Student: The target is ribosomal RNA large subunit methyltransferase H from Thermodesulfobacteriota.

Target sequence: MKFKFIWIGRTKSAYLSQGINDYVNRLKHYAQIEIKEIKPKNKSSEISTLKETQRLEKSLTTGEYHIALDEKGKLFSTEALAKFLAELPKRGHKTITFFIGGPFGLEPKFLRKVDFVLSLSPLTFTHEMARIILLEQLYRVLTIWQGEKYHK

Starting minibinder: GKKKKKKKFKFGADKIEERIDSLAKGKSGDKFLYAIILFLLQELIRQFADEKPKQVKKFVNKVLKRLKKLGFPSDDKEEKKVKKELKKLKKKNQ

Predicted starting complex, target first:
Amino acid sequence: MKFKFIWIGRTKSAYLSQGINDYVNRLKHYAQIEIKEIKPKNKSSEISTLKETQRLEKSLTTGEYHIALDEKGKLFSTEALAKFLAELPKRGHKTITFFIGGPFGLEPKFLRKVDFVLSLSPLTFTHEMARIILLEQLYRVLTIWQGEKYHK
Amino acid sequence: GKKKKKKKFKFGADKIEERIDSLAKGKSGDKFLYAIILFLLQELIRQFADEKPKQVKKFVNKVLKRLKKLGFPSDDKEEKKVKKELKKLKKKNQ
Repeated sequence: MKFKFIWIGRTKSAYLSQGINDYVNRLKHYAQIEIKEIKPKNKSSEISTLKETQRLEKSLTTGEYHIALDEKGKLFSTEALAKFLAELPKRGHKTITFFIGGPFGLEPKFLRKVDFVLSLSPLTFTHEMARIILLEQLYRVLTIWQGEKYHK
Repeated sequence: GKKKKKKKFKFGADKIEERIDSLAKGKSGDKFLYAIILFLLQELIRQFADEKPKQVKKFVNKVLKRLKKLGFPSDDKEEKKVKKELKKLKKKNQ
């Protein structure tokens, strides 16, 4: 099982970057982990979002299961998310790729091209916070798969 | 609508409590999970304090009490931010 994470820009907060690395290291005990950081091209809000979307579309890879993070996506309990993700390898998806937008989110056109749109919480997060929360959520999922009591 | 907002508060609160439960069972000094809990609490306050001030206040107090029993420090930057937001909530309600 491989988890890929594709997001826009570097994590600027040193504390968040340390936390992301910590959860990546935890996840590596259970799965292959790949992170791809797409460099932003422009600082203009509208143009940057469209160009970033084009870059994200180029990262869509045949055979992978693509999940975009968006606040309007489907909410799962941790247990339901664990069941949902566990079925994907059984359907032939050995790589699950998560997409996180920049400060202005992901374009609706891109959301329609992925296989699933996920919401981590009804709460609003910055794009950098979404990164660590996603990784922590996946760590909780993987500990459920292993029967560990991390989630209880 | 209003049904969605009521479900959003409970969902958010449940996810915070789930993480506190994990912190209680996890490794000593899991500072990143603690930081995530504080961030989620801060966002819960920001999103719902105007609409549900009594429910938010009650929940925040519950969370801070649980974290204190687990030995997490009151001088953490993120905990200080949460306490500051709680004080704003008290002033807003008079």

Tutor: All the structures and outcomes we discuss come from a structural model, so they are plausible predictions that no measurement has confirmed.

Student: The first round mutates the binder's second helix with Glu43Gln. What happens?

Tutor: It is predicted to be advantageous, and it is carried forward. Glu43 packs against the target's Leu123, whereas Gln43 only grazes Leu123 and Thr124. Since packing does not improve, the gain may come from removing a negative charge beside a largely hydrophobic loop.

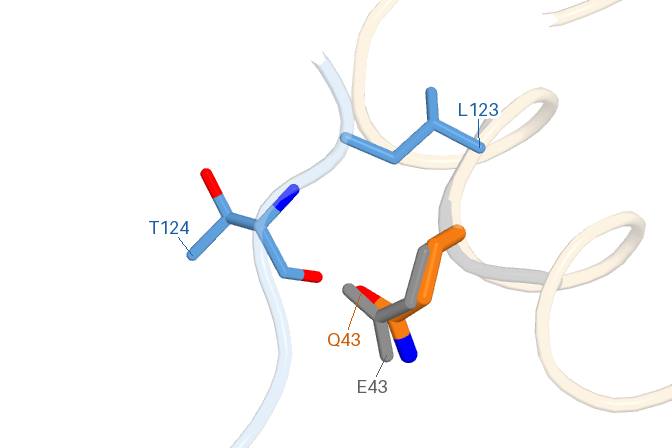
Glu43Gln beside target Leu123 and Thr124, with the old side chain in gray, the new one in orange and target residues in blue. These views use one predicted model apiece and draw its polar contacts as dashes; the text counts only contacts that most of the models share.

Student: What about Gln43Lys at the same position?

Tutor: The prediction is that it is tolerated, ranking about level with the best design so far, so Gln43 stays. Lysine lies more fully against the target's Leu123, Thr124 and Phe125, and the binder's Lys15 picks up target Ser77, to no net benefit. Shedding the acid seems to matter more than which of these residues replaces it.

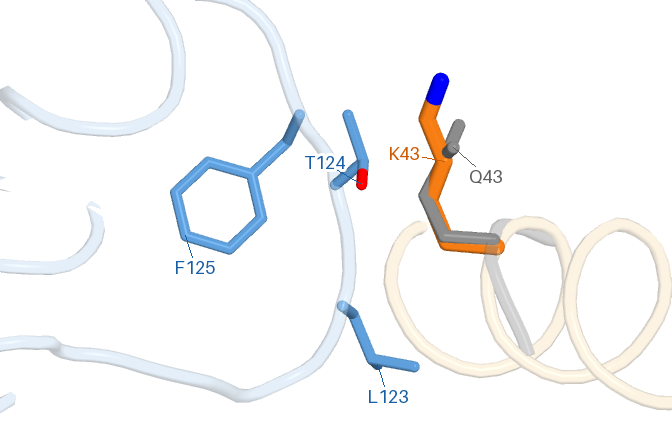
Gln43Lys with target Leu123, Thr124 and Phe125.

Student: How does Asp30Gln fare, in the loop between the binder's first two helices?

Tutor: It is predicted to be severely damaging. Asp30 forms a salt bridge with the target's Arg26, despite sitting near the like-charged target Asp22. With glutamine, the model finds no reliable placement for the binder, which suggests that this charge pair helps anchor it.

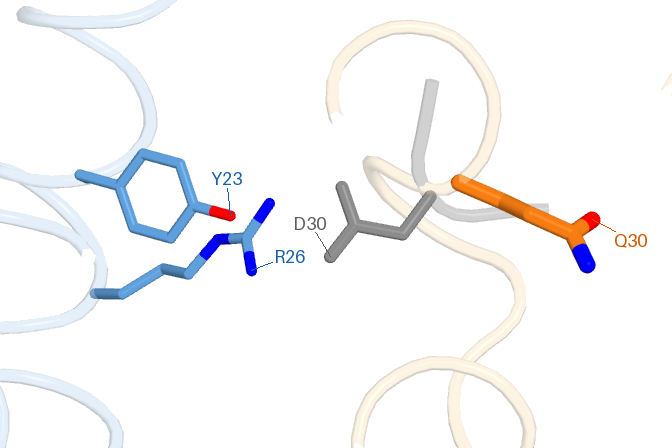
Asp30Gln, superimposed on the earlier design's pose, near target Tyr23 and Arg26.

Student: And Lys8Asn, in the binder's first helix?

Tutor: This one is predicted to be advantageous, so Asn8 joins Gln43 in the best design so far. Both lysine and asparagine rest on the target's Pro122. The binder's Lys15 gains contact with target Ser77, but that also happens with Gln43Lys without helping, so the contacts leave the gain unexplained.

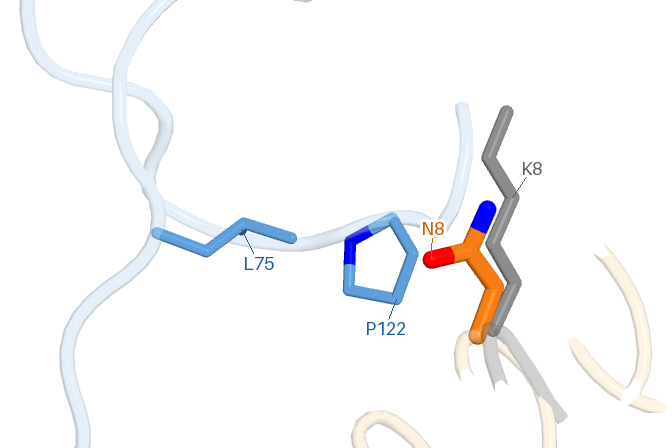
Lys8Asn with target Leu75 and Pro122.

Student: What does Phe32Trp do in the second helix?

Tutor: The model predicts it to be damaging, and Phe32 stays. Phenylalanine covers the target's Tyr15, Gln18, Gly19 and Asp22, and tryptophan extends that to Tyr23. However, the binder's Lys15 leaves target Ser77 and its Arg19 leaves target Arg140. The larger ring may shift how the first helix sits in this design.

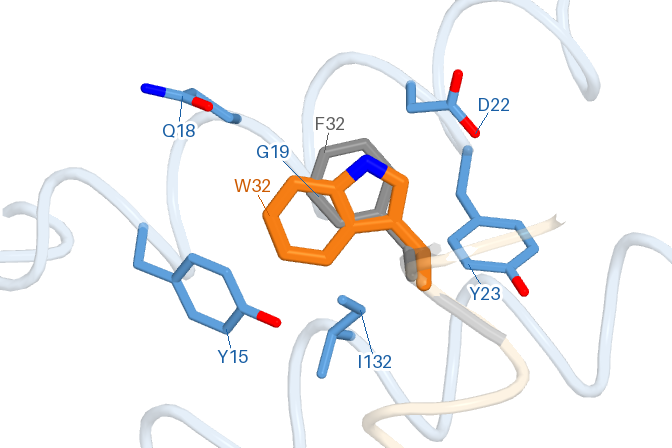
Phe32Trp with target Tyr15, Gln18, Gly19, Asp22 and Tyr23.

Student: Next is Glu18Asp, in the first helix.

Tutor: That is predicted to be damaging, so it is dropped. Glu18 hydrogen-bonds to the target's Thr78 and forms a salt bridge with its Arg140. Aspartate has the same charge but is one carbon shorter, and it hardly reaches Arg140. A new hydrogen bond from the binder's Ser22 to that arginine apparently does not compensate.

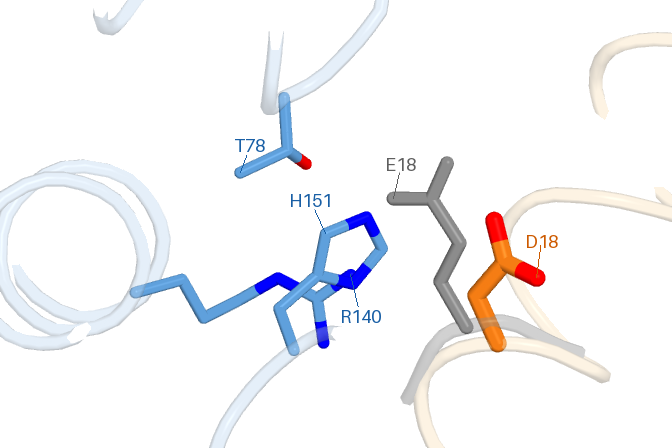
Glu18Asp with target Thr78, Arg140 and His151.

Student: How about Ala35Val, in the second helix?

Tutor: A damaging effect is predicted, and Ala35 remains. Either side chain packs against the target's Tyr15, but with valine the binder's Ile36 loses target Tyr23. Perhaps the branched side chain fits poorly among its present neighbors, though the contacts give little to go on.

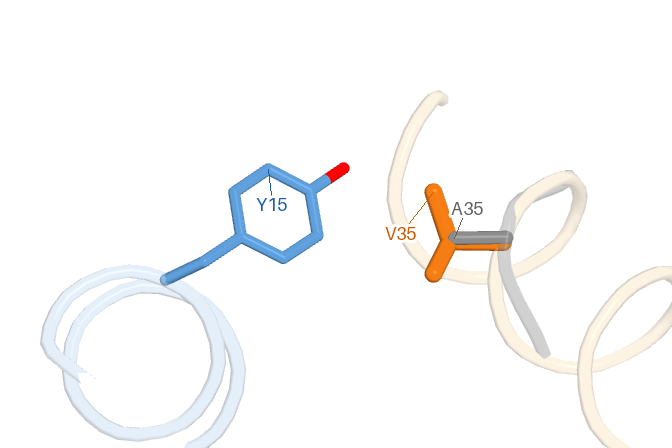
Ala35Val beside target Tyr15.

Student: And next door, Ile36Val?

Tutor: It is predicted to be strongly damaging and is discarded. Ile36 spans the target's Tyr23, Ile132 and Glu136, while valine keeps only Ile132. Contacts shift along the helix too: the binder's Phe39 trades target Phe125 for Leu16, and its Gln47 loses a hydrogen bond to the backbone of target Pro122. One missing methyl group seems to leave this spot underfilled.

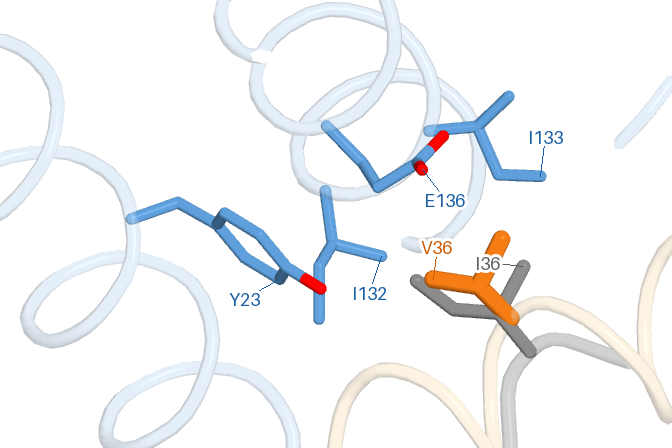
Ile36Val with target Tyr23, Ile132, Ile133 and Glu136.

Student: Back in the loop, what comes of Asp30Trp?

Tutor: The predicted effect is heavily damaging, so Asp30 stays. Tryptophan cannot replace the salt bridge to the target's Arg26, and the binder's position becomes uncertain. Glutamine and tryptophan differ greatly in size, so the charge that both lack is the likely common cause.

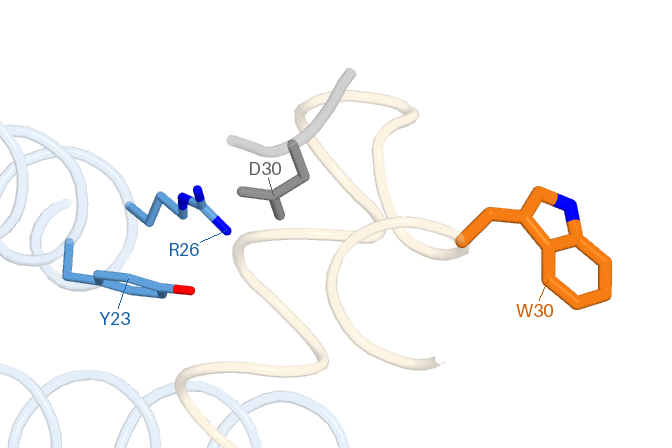
Asp30Trp, overlaid on the earlier design's pose, near target Tyr23 and Arg26.

Student: This round combines Asp30Ser, Lys31Asn, Ala35Val and Leu40Asp. What is the result?

Tutor: Together they are predicted to be very damaging, and none is kept. No dependable arrangement of the complex emerges. Beforehand, Asp30 pairs with the target's Arg26, Lys31 brushes its Tyr15, Ala35 rests on that tyrosine, and Leu40 sits against target Leu123 and Phe125. Losing the salt bridge and putting an acid on a hydrophobic patch are both plausible causes, but they cannot be separated.

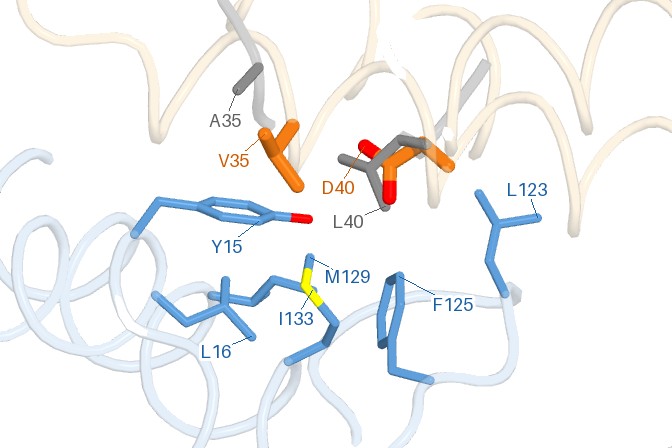
Leu40Asp and Ala35Val with target Tyr15, Leu123, Phe125 and Met129.

Student: What about Glu18Ile, Lys31Glu, Phe39Asp and Leu40Met together?

Tutor: This set is predicted to be severely damaging and is left behind. Again the model cannot settle where the binder sits. Isoleucine cannot make Glu18's polar bonds to the target's Thr78 and Arg140, and aspartate puts a charge where Phe39 meets target Phe125 and Met129. The mutations at binder positions 31 and 40 may contribute too, so none takes the blame alone.

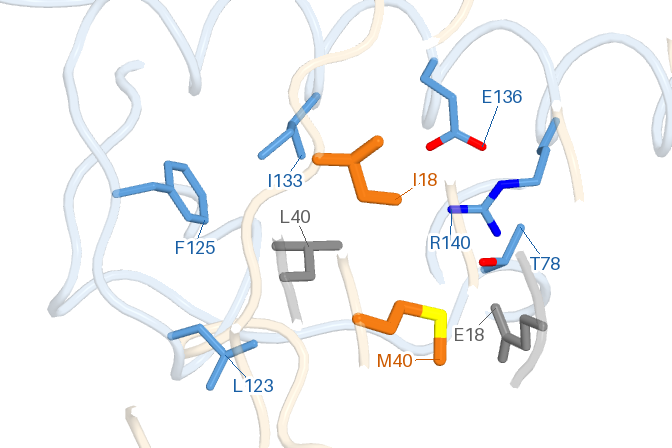
Glu18Ile and Leu40Met, superimposed on the earlier design's pose, with target Thr78, Leu123, Phe125 and Arg140.

Student: How does Phe11Tyr do in the first helix?

Tutor: It is predicted to be damaging, so Phe11 is retained. Phenylalanine nestles against the target's Leu75, Phe76 and Pro122. Tyrosine keeps Leu75 and Pro122 but swaps packing on Phe76 for a hydrogen bond to its backbone. The binder's Lys15 also leaves target Ser77 and approaches the like-charged Arg140. The new bond probably does not repay the cost of accommodating a hydroxyl.

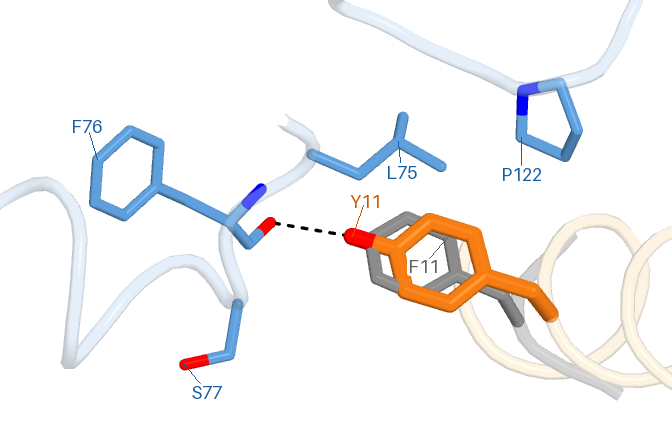
Phe11Tyr with target Leu75, Phe76, Ser77 and Pro122.

Student: And Glu18Lys?

Tutor: Here the prediction is strongly damaging, and Glu18 stays. The bonds to the target's Thr78 and Arg140 disappear, and lysine only skims target Glu79, Arg140 and His151. Farther away, the binder's Phe48 loses target Leu123. Bringing a positive charge toward an arginine may explain why the loss is larger than with aspartate.

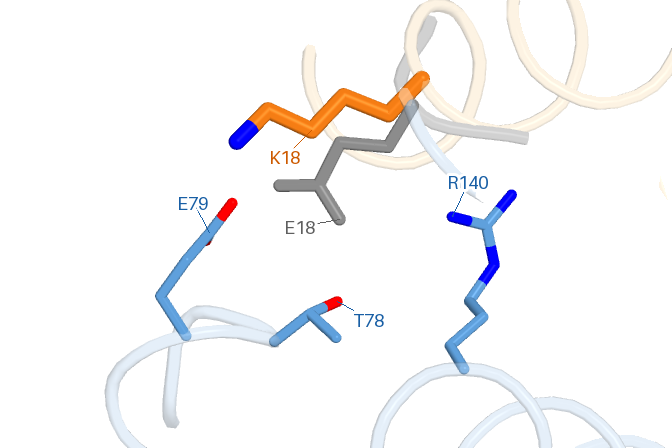
Glu18Lys with target Thr78, Glu79 and Arg140.

Student: What happens with Asp30Gly, Leu33Val, Leu40Gln and Gln43Val?

Tutor: The combination is predicted to be highly damaging and is not adopted. It yields no trustworthy pose. The mutations remove the salt bridge to the target's Arg26, shorten the leucine lying on target Glu136, and alter two residues that rest on target Leu123. Losing Asp30 could be enough, judging by earlier rounds, so we learn little about the others.

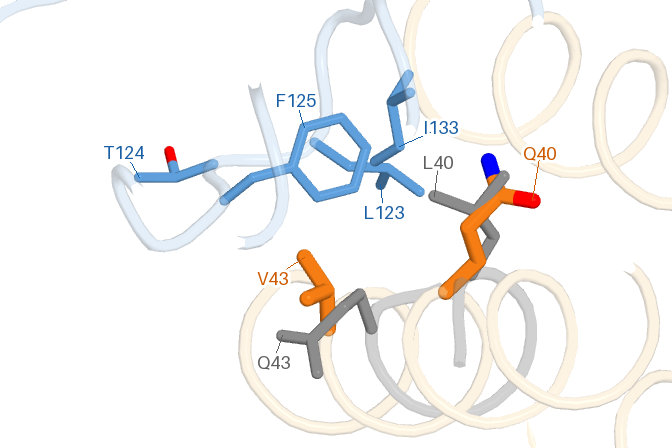
Leu40Gln and Gln43Val with target Leu123, Thr124, Phe125 and Ile133.

Student: How does Asp30Glu turn out?

Tutor: It is predicted to be damaging, though less so than glutamine or tryptophan, and Asp30 remains. Glutamate preserves the salt bridge to the target's Arg26 but lies near the like-charged target Asp22. The binder's Lys15, Arg19 and Ile36 lose packing against target Ser77, Glu136 and Tyr23, respectively. The charge seems to hold the pose, while the shorter acid fits it better.

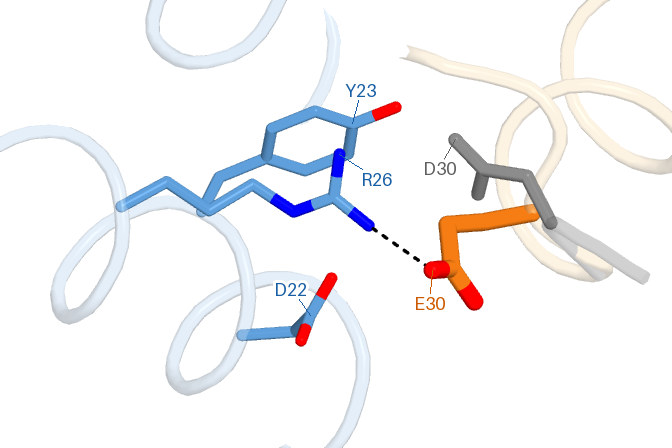
Asp30Glu with target Asp22, Tyr23 and Arg26.

Student: Now Gly12Val, Glu18Asp, Phe32Trp and Glu78Gln arrive together. What do they do?

Tutor: They are predicted to be advantageous, and all four enter the best design so far. In the first helix, Gly12 scarcely meets the target's Pro122, whereas valine packs against both Pro122 and Leu123. Trp32 again adds target Tyr23. Asp18 gives up target Thr78 and Arg140 and sits near the like-charged Glu79, while the binder's Ser22 hydrogen-bonds to Arg140. Position 78, in the binder's fourth helix, has no lasting target contact either way.

Student: But aren't two of those predicted to be damaging alone?

Tutor: Yes, Glu18Asp and Phe32Trp. Val12 may outweigh them, since it adds hydrophobic contact and replaces a glycine, which tends to destabilize helices. No variant isolates it, though, so the credit belongs to the group.

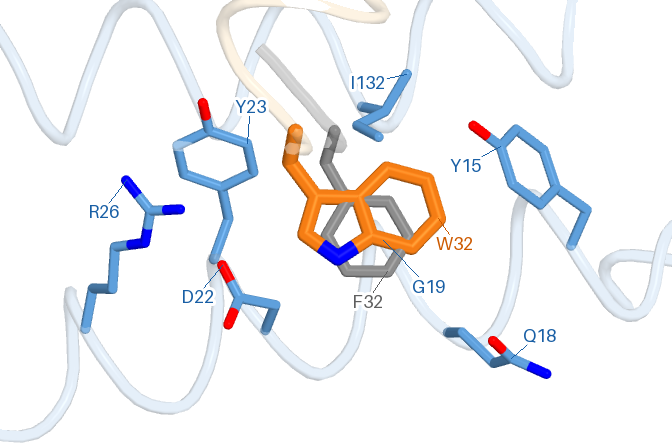
Phe32Trp with target Tyr15, Gln18, Gly19, Asp22, Tyr23 and Arg26.

Student: What about adding Lys6Glu, Ala35Val, Phe39Ile and Lys77Ile?

Tutor: The model predicts this group to be advantageous, and it is carried forward. Ala35 now only brushes the target's Tyr15, and valine packs against it. Ile39 keeps phenylalanine's contacts with target Phe125 and Met129. The binder's Leu33 gains a backbone hydrogen bond to target Tyr23 as Ile36 loses that residue. Binder positions 6 and 77 make no persistent target contact before or after. Val35, unfavorable alone earlier, may fit better beside Trp32 and the smaller Ile39, but the individual contributions are unknown.

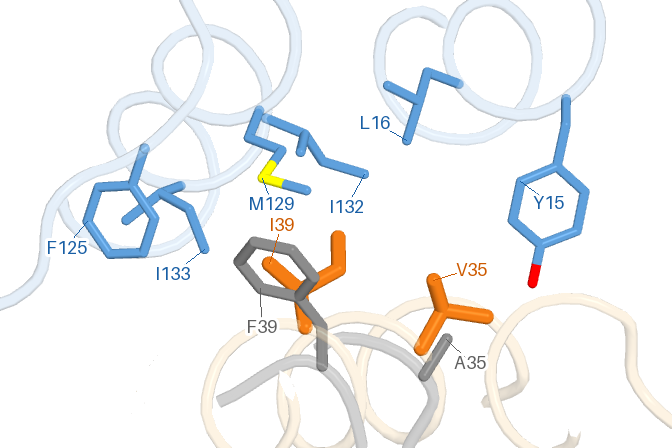
Phe39Ile and Ala35Val with target Tyr15, Leu16, Phe125 and Met129.

Student: Which design is best overall?

Tutor: The one from that round, which ranks far above the start and has a confidently predicted interface.

Final sequence: GKKKKEKNFKFVADKIEDRIDSLAKGKSGDKWLYVIILILLQQLIRQFADEKPKQVKKFVNKVLKRLKKLGFPSDDIQEKKVKKELKKLKKKNQ

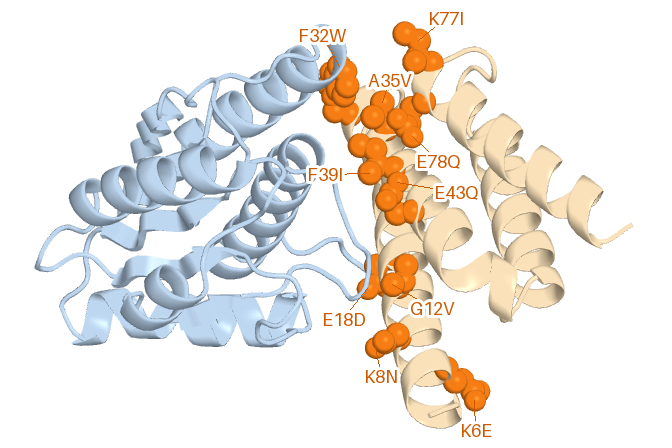
The final complex, with the target in pale blue, the binder in pale orange and the side chains that differ from the start as orange spheres.

Student: So what does this target want from a binder?

Tutor: The predictions favor a short acid at binder position 30, paired with the target's Arg26, followed by a hydrophobic helix face. On that face, an aromatic ring at 32 and Val35 cover target Tyr15, Ile36 meets target Ile132 and Ile133, and Ile39 and Leu40 share target Phe125.

Around the target's Pro122 and Leu123, the favored design places Asn8, Phe11, Val12 and Phe48, with Gln43 and Gln47 hydrogen-bonding to the loop's backbone. Its Lys15, Arg19 and Ser22 make polar bonds to target Gln137, Glu136 and Arg140, respectively.

The predictions argue against losing the charge at binder position 30, shortening Ile36, adding a hydroxyl to Phe11, or placing lysine at 18 or glutamate at 43. Acids at 39 and 40 look risky, though they appear only in combinations. Asp18, Trp32 and Val35 are each unfavorable alone, so the predictions support them only alongside the mutations that accompany them.